An aspartate in a target loop is the landmark of this site: the starting binder gathers arginine, tyrosine and serine side chains around it. The target is a CdiA-CT RNase A domain-containing protein from Clostridium, possibly just one domain of it, and the design is a 71-residue minibinder. All structures and binding changes here come from computation, not from laboratory measurement.

Here is the target: MENKVQGNENEGTAEAVNILKNVGDDILDVMESSGGHTLDRHVGKSKEYLIERTKKLKGKGATTYISKETATKSVKDVLSKNSNDIVEWLNNSTDARLTIKTEHSFDVGSGVLKNTDTLAEGLRKTVTAIERTNDNELGFRIITSYPVFN

And here is the starting design: NVAAFMAALYRLIQIMKPILFDRFRAEGLSEEEAYERAFEELRPFYREVAGAFFRANGIKARPSDRPSSYR

Backbone model:
């Protein structure tokens, strides 16, 4: 009486989780090529850039990952820590998008609060928005990922 | 299930990428150029396969050319 169909789907689901925990160092390049803008908007931005961006954004302020290397490490951590939630969304949600909040054990970036000229460093939280796509090998794109204030 | 299908497709693409990369390197492209060409060569393949799977299962997916309203 073994449920072979159930077992095969469990193996595929477990494999998807494993893939998300072990994505390659090219993840942000894949996502940018798939319509994401993390690298363009949220990586290695200067304090002056952030000050100007705060004038256009809703919310507390504007942020940046320290570098492409840090952004990559951070996004790999987002996918790893949230792998079960992402797979659940892929399989069982009708929503086109999922927003993921993650706390990291390391510094991811810095930001400027609205109406200040002070760079806040040592941010450890991120927001990552994903959307279903057929435009990459993962089945979803990271529309954007950026640090948020503690 | 969608996640199982995408895992299988991902694994296949990870086998194919280094083969194409090595071919483009042999043609004289730099590492960066060969990587980009291998990715772009595979894009129509996974677009067609994943697209067909999504359509067969009533799953709506957004193309990458939509203007983004996100930060």
């Amino acid at each position: 009486m073994e449920n072979k169909v159930q077992g095969n789907e469990n193996e595929g689901t477990a494999e998807a989780v494993n893939i998300l925990k072990n994505v390659g160092d090219d993840i942000l390049d894949v996502m940018e090529s798939s319509g994401g803008h993390t690298l363009d908007r949220h990586v290695g931005k200067s304090k002056e850039y952030l000050i100007e961006r705060t004038k256009k954004l809703k919310g507390k302020g504007a942020t940046t990952y320290i570098s492409k290397e840090t952004a990559t490490k951070s996004v790999k951590d987002v996918l790893s820590k949230n792998s079960n939630d992402i797979v659940e969304w892929l399989n069982n949600s009708t929503d086109a998008r999922l927003t993921i909040k993650t706390e990291h054990s390391f510094d991811v970036g810095s930001g400027v609060l609205k109406n200040t000229d002070t760079l806040a460093e040592g941010l450890r939280k991120t927001v990552t928005a994903i959307e279903r796509t057929n435009d990459n090998e993962l089945g979803f794109r990271i529309i954007t990922s950026y640090p948020v204030f503690n | 299930n969608v996640a199982a299908f995408m895992a299988a497709l991902y694994r296949l693409i990870q086998i194919m990428k280094p083969i194409l990369f090595d071919r483009f390197r042999a043609e004289g492209l730099s590492e960066e150029e060969a990587y980009e060409r291998a990715f772009e060569e595979l894009r129509p393949f996974y677009r067609e396969v994943a697209g067909a799977f999504f359509r067969a299962n009533g799953i709506k997916a957004r193309p990458s050319d939509r203007p983004s309203s996100y930060r």

The binder uses two helices and a long tail. Helix 1 lies against the target's Gly12 to Ile19, helix 2 meets the loop carrying that aspartate, Asp135, and the tail reaches across the target's strands. Each variant is compared with the reference, meaning the best design so far. Replacements are always in the binder, and the partners they touch belong to the target.

We begin with Y10W and K17A in helix 1. Tyr10 rests against Ile19, Glu137 and Leu138, while Lys17 forms salt bridges with Asp26 and Glu137. The pair is predicted to impair binding severely, and the binder cannot be placed reliably. Extra ring bulk, lost charge pairing or both could be responsible.

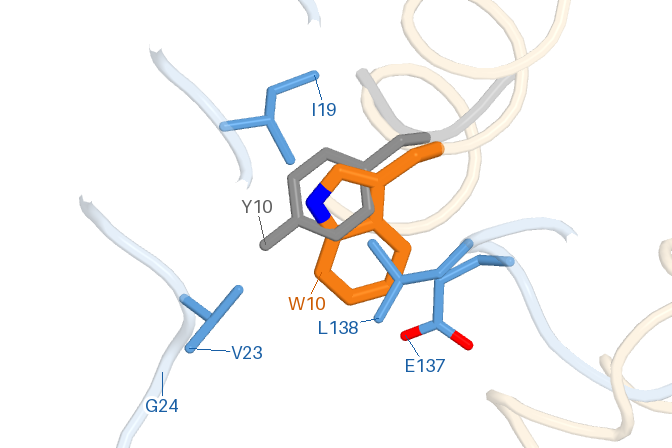
Y10W overlaid on the reference pose, with the old side chain gray, the new one orange, and target residues including Ile19, Glu137 and Leu138 blue. Only one of the repeated predictions is pictured each time, with dashes for its possible hydrogen bonds; some don't hold up in repeat predictions, and the text doesn't count them.

Next, K17A comes with R43E. Arg43, in helix 2, pairs with Asp135 and hydrogen bonds to its backbone and that of Ser33. The predicted loss is large, with no trustworthy pose. Plausibly, this acidic surface resists a binder that gives up positive charges and adds a negative one.

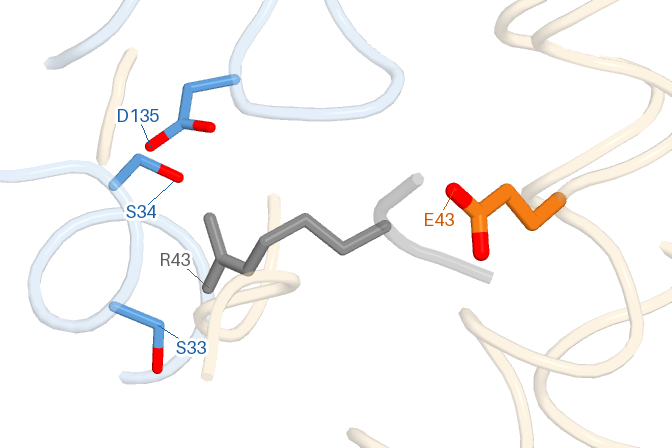
R43E overlaid on the reference pose, beside target Ser33, Ser34 and Asp135.

Now take Y10V with I59V. Tyr10 covers Ile19, Glu137 and Leu138, whereas Ile59 in the tail only grazes Arg132. This variant is expected to be a far weaker binder. No dependable complex emerges, but valine may be too short to replace the ring, and it suits helices poorly.

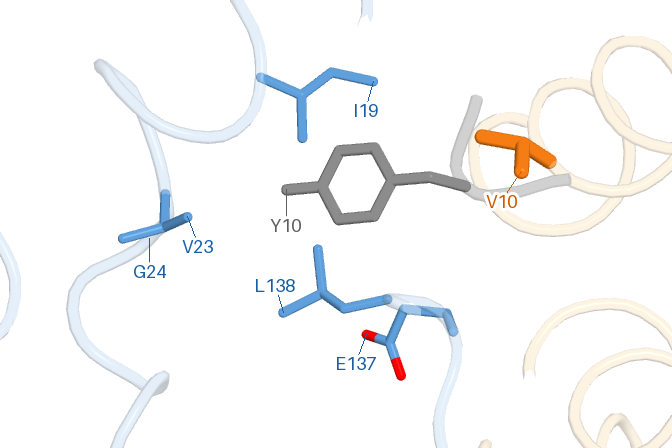
Y10V overlaid on the reference pose, near target Ile19, Glu137 and Leu138.

A7Y and Y70W change opposite ends of the chain. Ala7 sits against Glu15 and Ala16; Tyr70 lies on Arg97, Ala129, Ile143 and Thr144 and hydrogen bonds to Arg97. Together they are predicted to impair binding. Tyr7 touches Ile19 instead, and Trp70 loses the Arg97 bond and the Thr144 contact, so either larger ring may fit poorly.

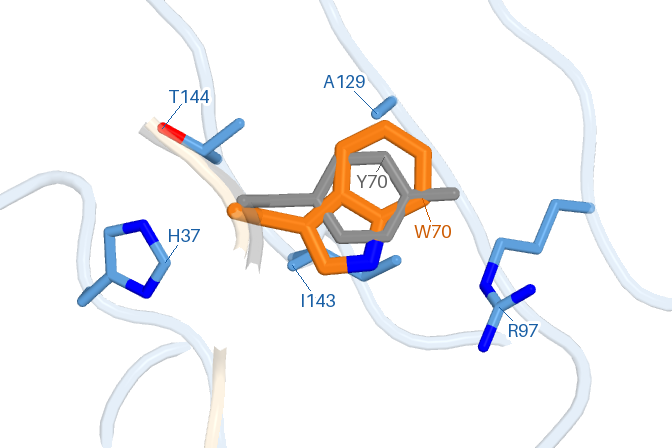
Y70W with target Arg97, Ala129, Ile143 and Thr144.

What about I13L with Y70F? Ile13 in helix 1 touches Glu137, and Tyr70 has that bond to Arg97. The result is a predicted loss. Leu13 and Phe70 preserve the packing, but the Arg97 bond and a backbone bond to His37 disappear. The missing hydroxyl is a reasonable suspect, though it is not tested alone.

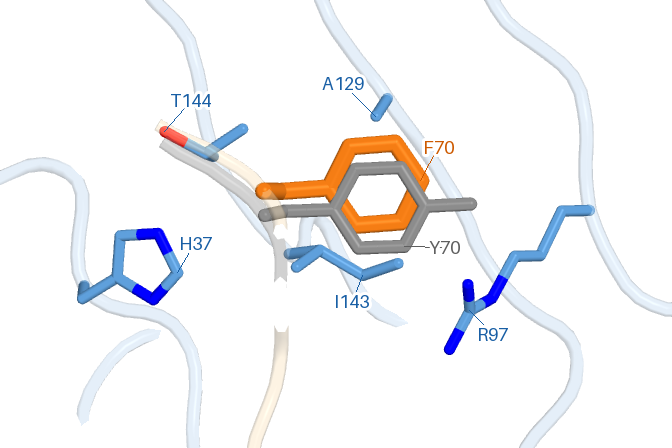
Y70F with target His37, Arg97 and Ile143.

R47M and R71M exchange arginines for methionines. Arg47 in helix 2 pairs with Asp135; the terminal Arg71 leans on Leu57 and Tyr146 and bonds to the Gly61 backbone. We get a large predicted loss and no reliable placement. Methionine keeps a long, flexible chain, so charge and hydrogen bonding are probably what is missed.

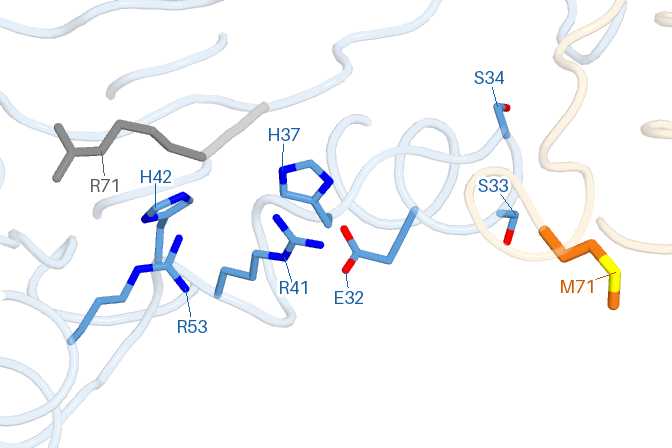
R71M overlaid on the reference pose, near target His37, Arg41, His42 and Arg53.

Consider F39R with I59L. Phe39 in helix 2 rests on Ser33, and Ile59 skims Arg132. These replacements are predicted to improve binding, and both enter the reference. Arg39 hydrogen bonds to Ser33 and lies against Val30, while Leu59 settles onto Thr94 and Arg132. A polar partner for serine, a better-shaped hydrophobic side chain, or both may help.

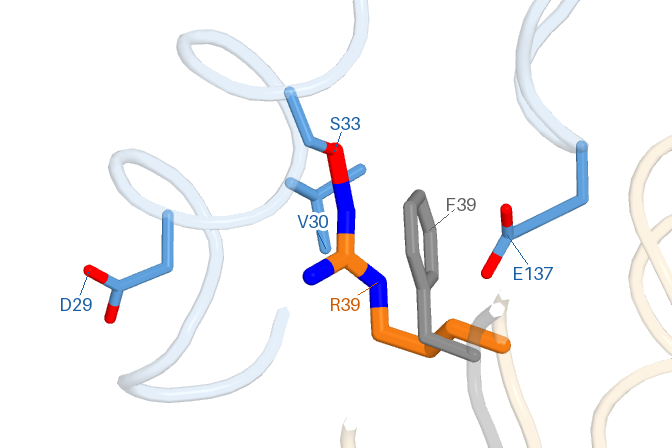
F39R with target Asp29, Val30 and Ser33.

On that background come A7D and F54W. Ala7 adjoins Glu15 and Ala16, and Phe54 in helix 2 contacts Arg132 and Asn134. A much weaker binder is expected, and its position is uncertain. Aspartate could repel Glu15, and tryptophan could crowd the target loop.

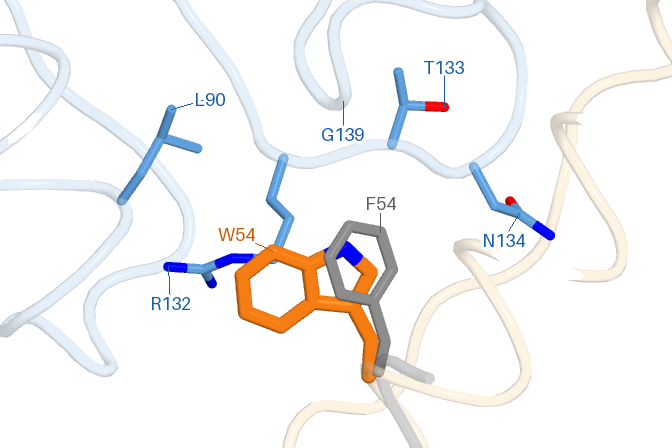
F54W overlaid on the reference pose, beside target Arg132, Asn134 and Gly139.

Another variant combines A7P, again facing Glu15 and Ala16, with S68L, where the tail's serine brushes His37 and Ile143. This is predicted to impair binding greatly, leaving no credible pose to inspect. Proline lacks a backbone amide hydrogen and may disrupt helix 1, although leucine could contribute too.

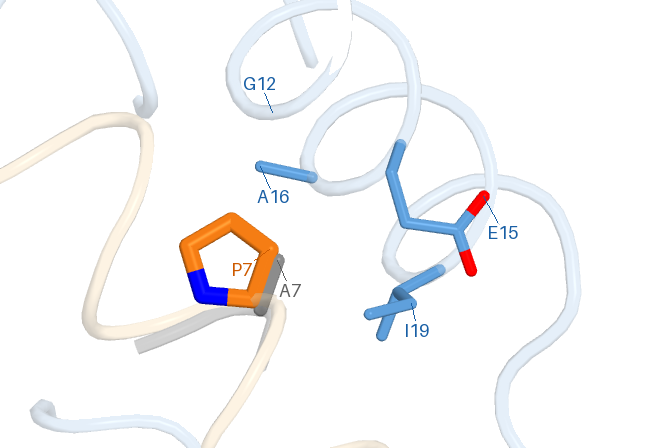
A7P overlaid on the reference pose, near target Gly12, Glu15 and Ala16.

A61S and P63E both lie in the tail. Ala61 touches Arg132 and Thr133, and the Pro63 backbone bonds to Arg141. Predicted binding is essentially unchanged, so the reference stays. Ser61 keeps the same partners, while Glu63 makes only glancing contacts, suggesting some tolerance here.

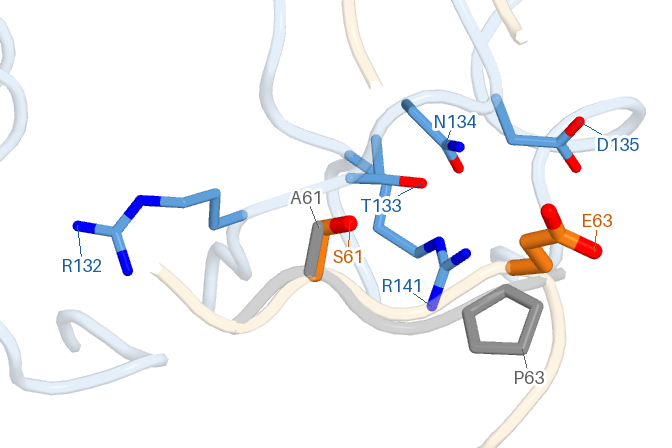
A61S and P63E with target Arg132, Thr133, Asp135 and Arg141.

In helix 2 we have Y46S and R47T. Tyr46 covers Asp135 and Asn136, while Arg47 pairs with Asp135 and bonds through its backbone to Asn134. The variant is expected to be a weaker binder. Both shorter residues scarcely reach the loop, and the binder's Arg43 loses its Asp135 salt bridge, so reach probably matters.

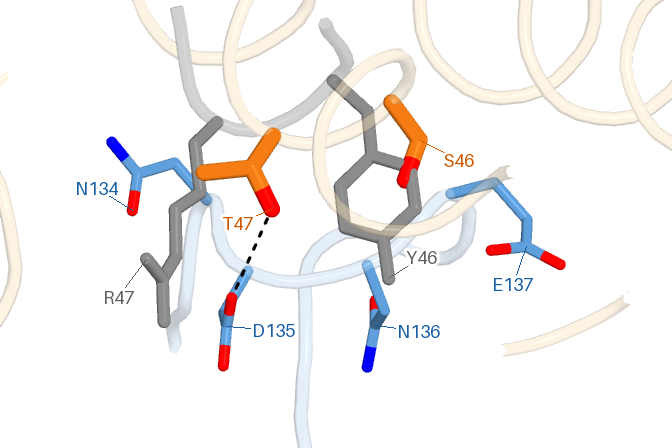
Y46S and R47T with target Asn134, Asp135 and Asn136.

N1W and A3L take us to the amino terminus. Asn1 touches Glu9 and hydrogen bonds to Thr13; Ala3 meets Val87 and bonds through its backbone to Asn91. Here the predicted loss is large, and no convincing arrangement is found. This end may have little room for bulk.

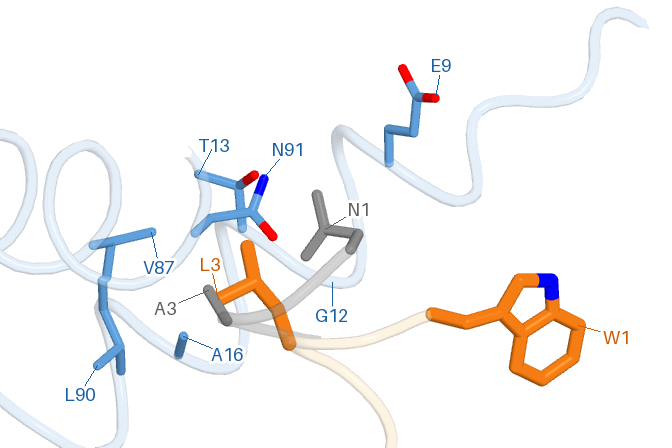
N1W and A3L with target Glu9, Thr13, Val87 and Asn91.

Then come E41T and F54Y in helix 2. Glu41 has no consistent partner, and Phe54 lies against Arg132 and Asn134. The outcome is a predicted gain, and both replacements are carried forward. Tyr54 contacts Arg132 and Gly139 and hydrogen bonds to the Gly139 backbone. That bond is the likeliest explanation, though Thr41, still without a steady contact, could act indirectly.

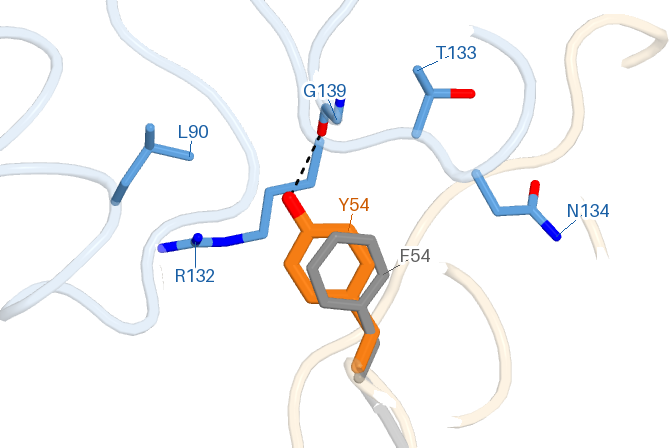
F54Y with target Arg132, Asn134 and Gly139.

A7V and K17R return us to helix 1, where Ala7 meets Glu15 and Ala16 and Lys17 pairs with Glu137. The combination is predicted to impair binding. Yet Arg17 keeps the salt bridge, and Val7 adds Ile19, so their own contacts offer no explanation. The binder's Ala3 does lose Val87 and Leu90, perhaps reflecting a shifted helix.

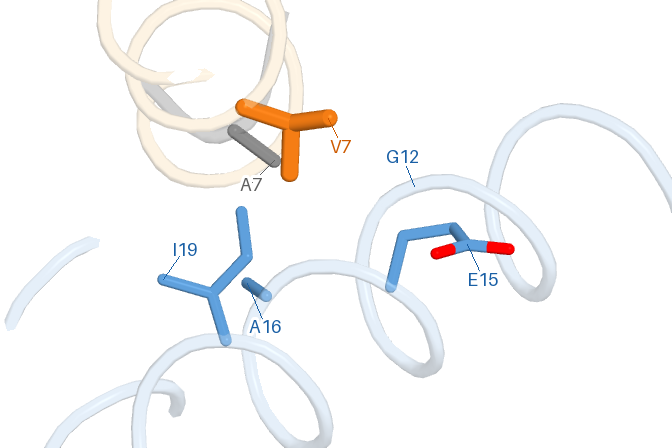
A7V with target Glu15, Ala16 and Ile19.

Y46F and Y70W swap one kind of ring for another. Tyr46 spans Asp135 to Glu137, and Tyr70 lies on the strands, bonded to Arg97. A weaker binder is expected. Phe46 no longer touches Glu137, and Trp70 keeps its packing without the Arg97 bond. Either hydroxyl may matter.

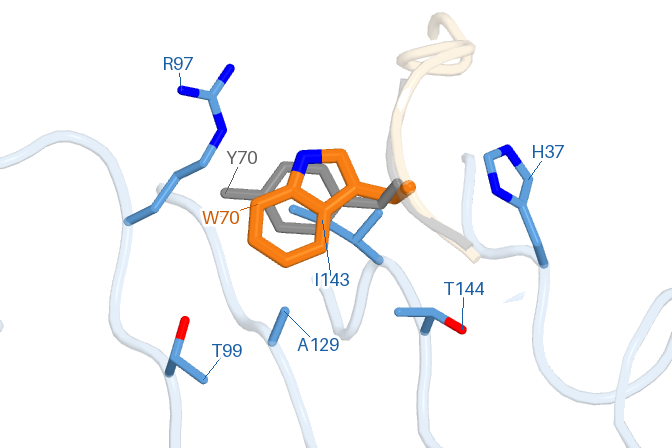
Y70W with target Arg97, Thr99, Ala129 and Ile143.

Now look at A3M with Y70Q. Ala3 nestles against Val87 and Leu90, and Tyr70 covers Arg97, Ala129, Ile143 and Thr144. This brings a large predicted loss. Met3 gains partners, but neighboring Val2 loses its hold on the target's Leu90 and Asn91, and Gln70 retains only a backbone bond to Arg41. Crowding and the missing ring may both contribute.

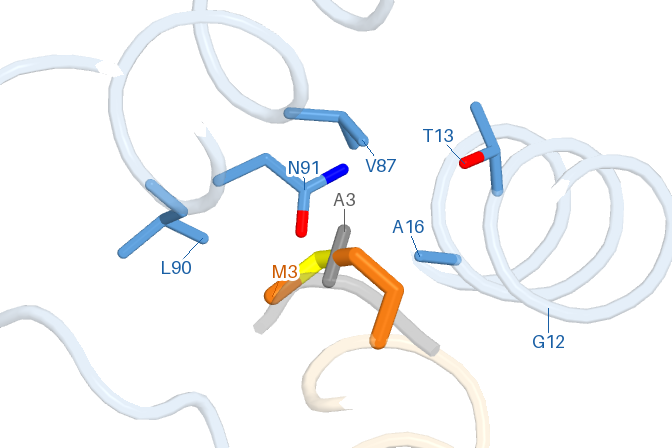
A3M with target Gly12, Ala16, Val87 and Leu90.

With N1Y and A4R, we replace an asparagine bonded to Glu9 and Thr13 and an alanine resting on Gly12. The design is expected to be a far weaker binder. Tyr1 bonds only through its backbone, to Glu9 and Asn91, and Arg4 finds no salt bridge. Losing asparagine's polar contacts is one plausible cause.

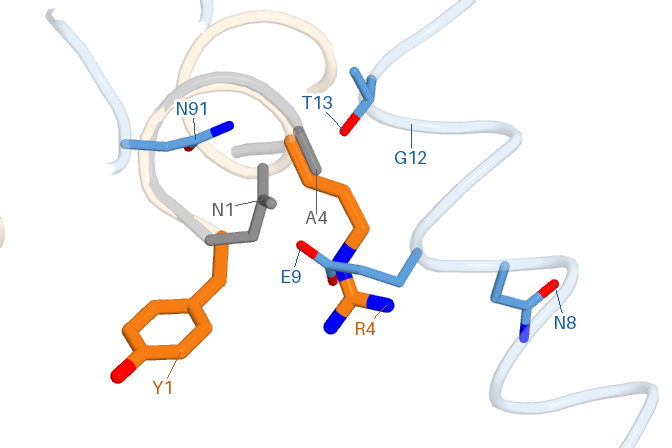
N1Y and A4R with target Glu9, Gly12, Thr13 and Asn91.

R39S and R62Q each remove a charge. Arg39 contacts Val30 and Ser33; Arg62 in the tail pairs with Glu131 but sits near the positive Arg97. Predicted binding holds about level, and the reference is kept. Ser39 has no steady partner, while Gln62 touches Ala96 and Glu131 and retains backbone bonds to Arg132 and Arg141. Relief of repulsion might offset the lost contacts.

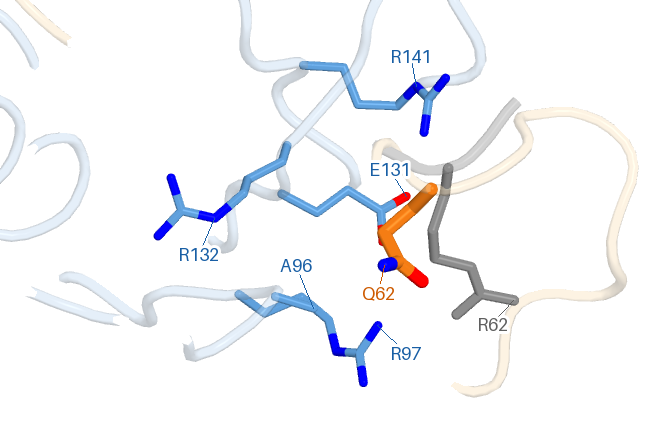
R62Q with target Ala96, Arg97 and Glu131.

We turn to I13S and P63N. Ile13 touches Glu137, and Pro63 now only brushes Arg141. The pair is predicted to improve binding and joins the reference. Ser13 still meets Glu137, while Asn63 lies against Asp135 and bonds through its backbone to Arg141. Neutral polar side chains may suit these charged neighbors, but their contributions cannot be separated.

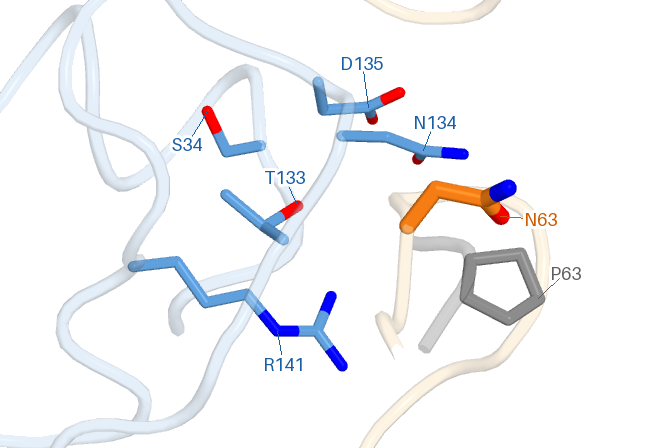
P63N with target Asn134, Asp135 and Arg141.

That variant is the best overall. It carries I13S, F39R, E41T, F54Y, I59L and P63N, and is expected to be a much stronger binder than the starting design.

Its sequence is: NVAAFMAALYRLSQIMKPILFDRFRAEGLSEEEAYERARETLRPFYREVAGAFYRANGLKARNSDRPSSYR

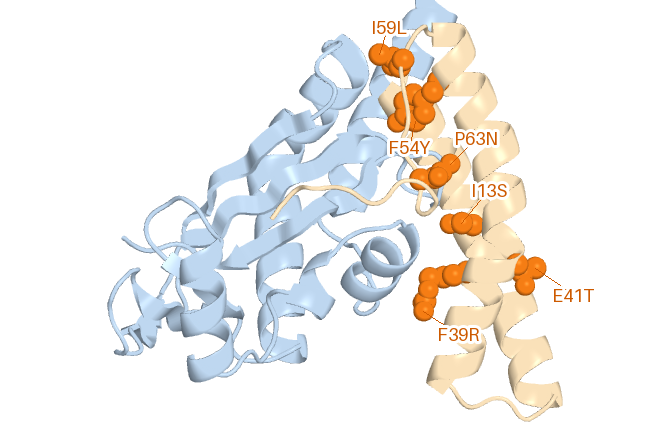
The final complex, with the target pale blue, the binder pale orange and side chains that differ from the start as orange spheres.

So what does this target want? Bearing in mind that every replacement comes paired with another, the predictions favor a compact start to the binder, with polar Asn1 and alanines at 3, 4 and 7, then Tyr10 against the target's Ile19 and Leu138. They favor long, positive side chains facing the acidic patches: binder Lys17 toward Asp26 and Glu137, and Arg43 and Arg47 toward Asp135, with the ring of Tyr46 alongside.

They also favor tyrosine at binder positions 54 and 70, where a ring can pack and a hydroxyl can bond, although Tyr70's bond to the target's Arg97 comes and goes and is absent from the final model. The tail holds on through Leu59, Arg71 and backbone hydrogen bonds around positions 62 to 64. Neutral polar residues suit 13 and 63, and arginine suits 39 without appearing essential.

What the predictions advise against is bulk near the binder's amino terminus, proline or aspartate at 7, stripping positive charge from the residues facing Asp135, and trading away the tyrosines at 10, 46 and 70.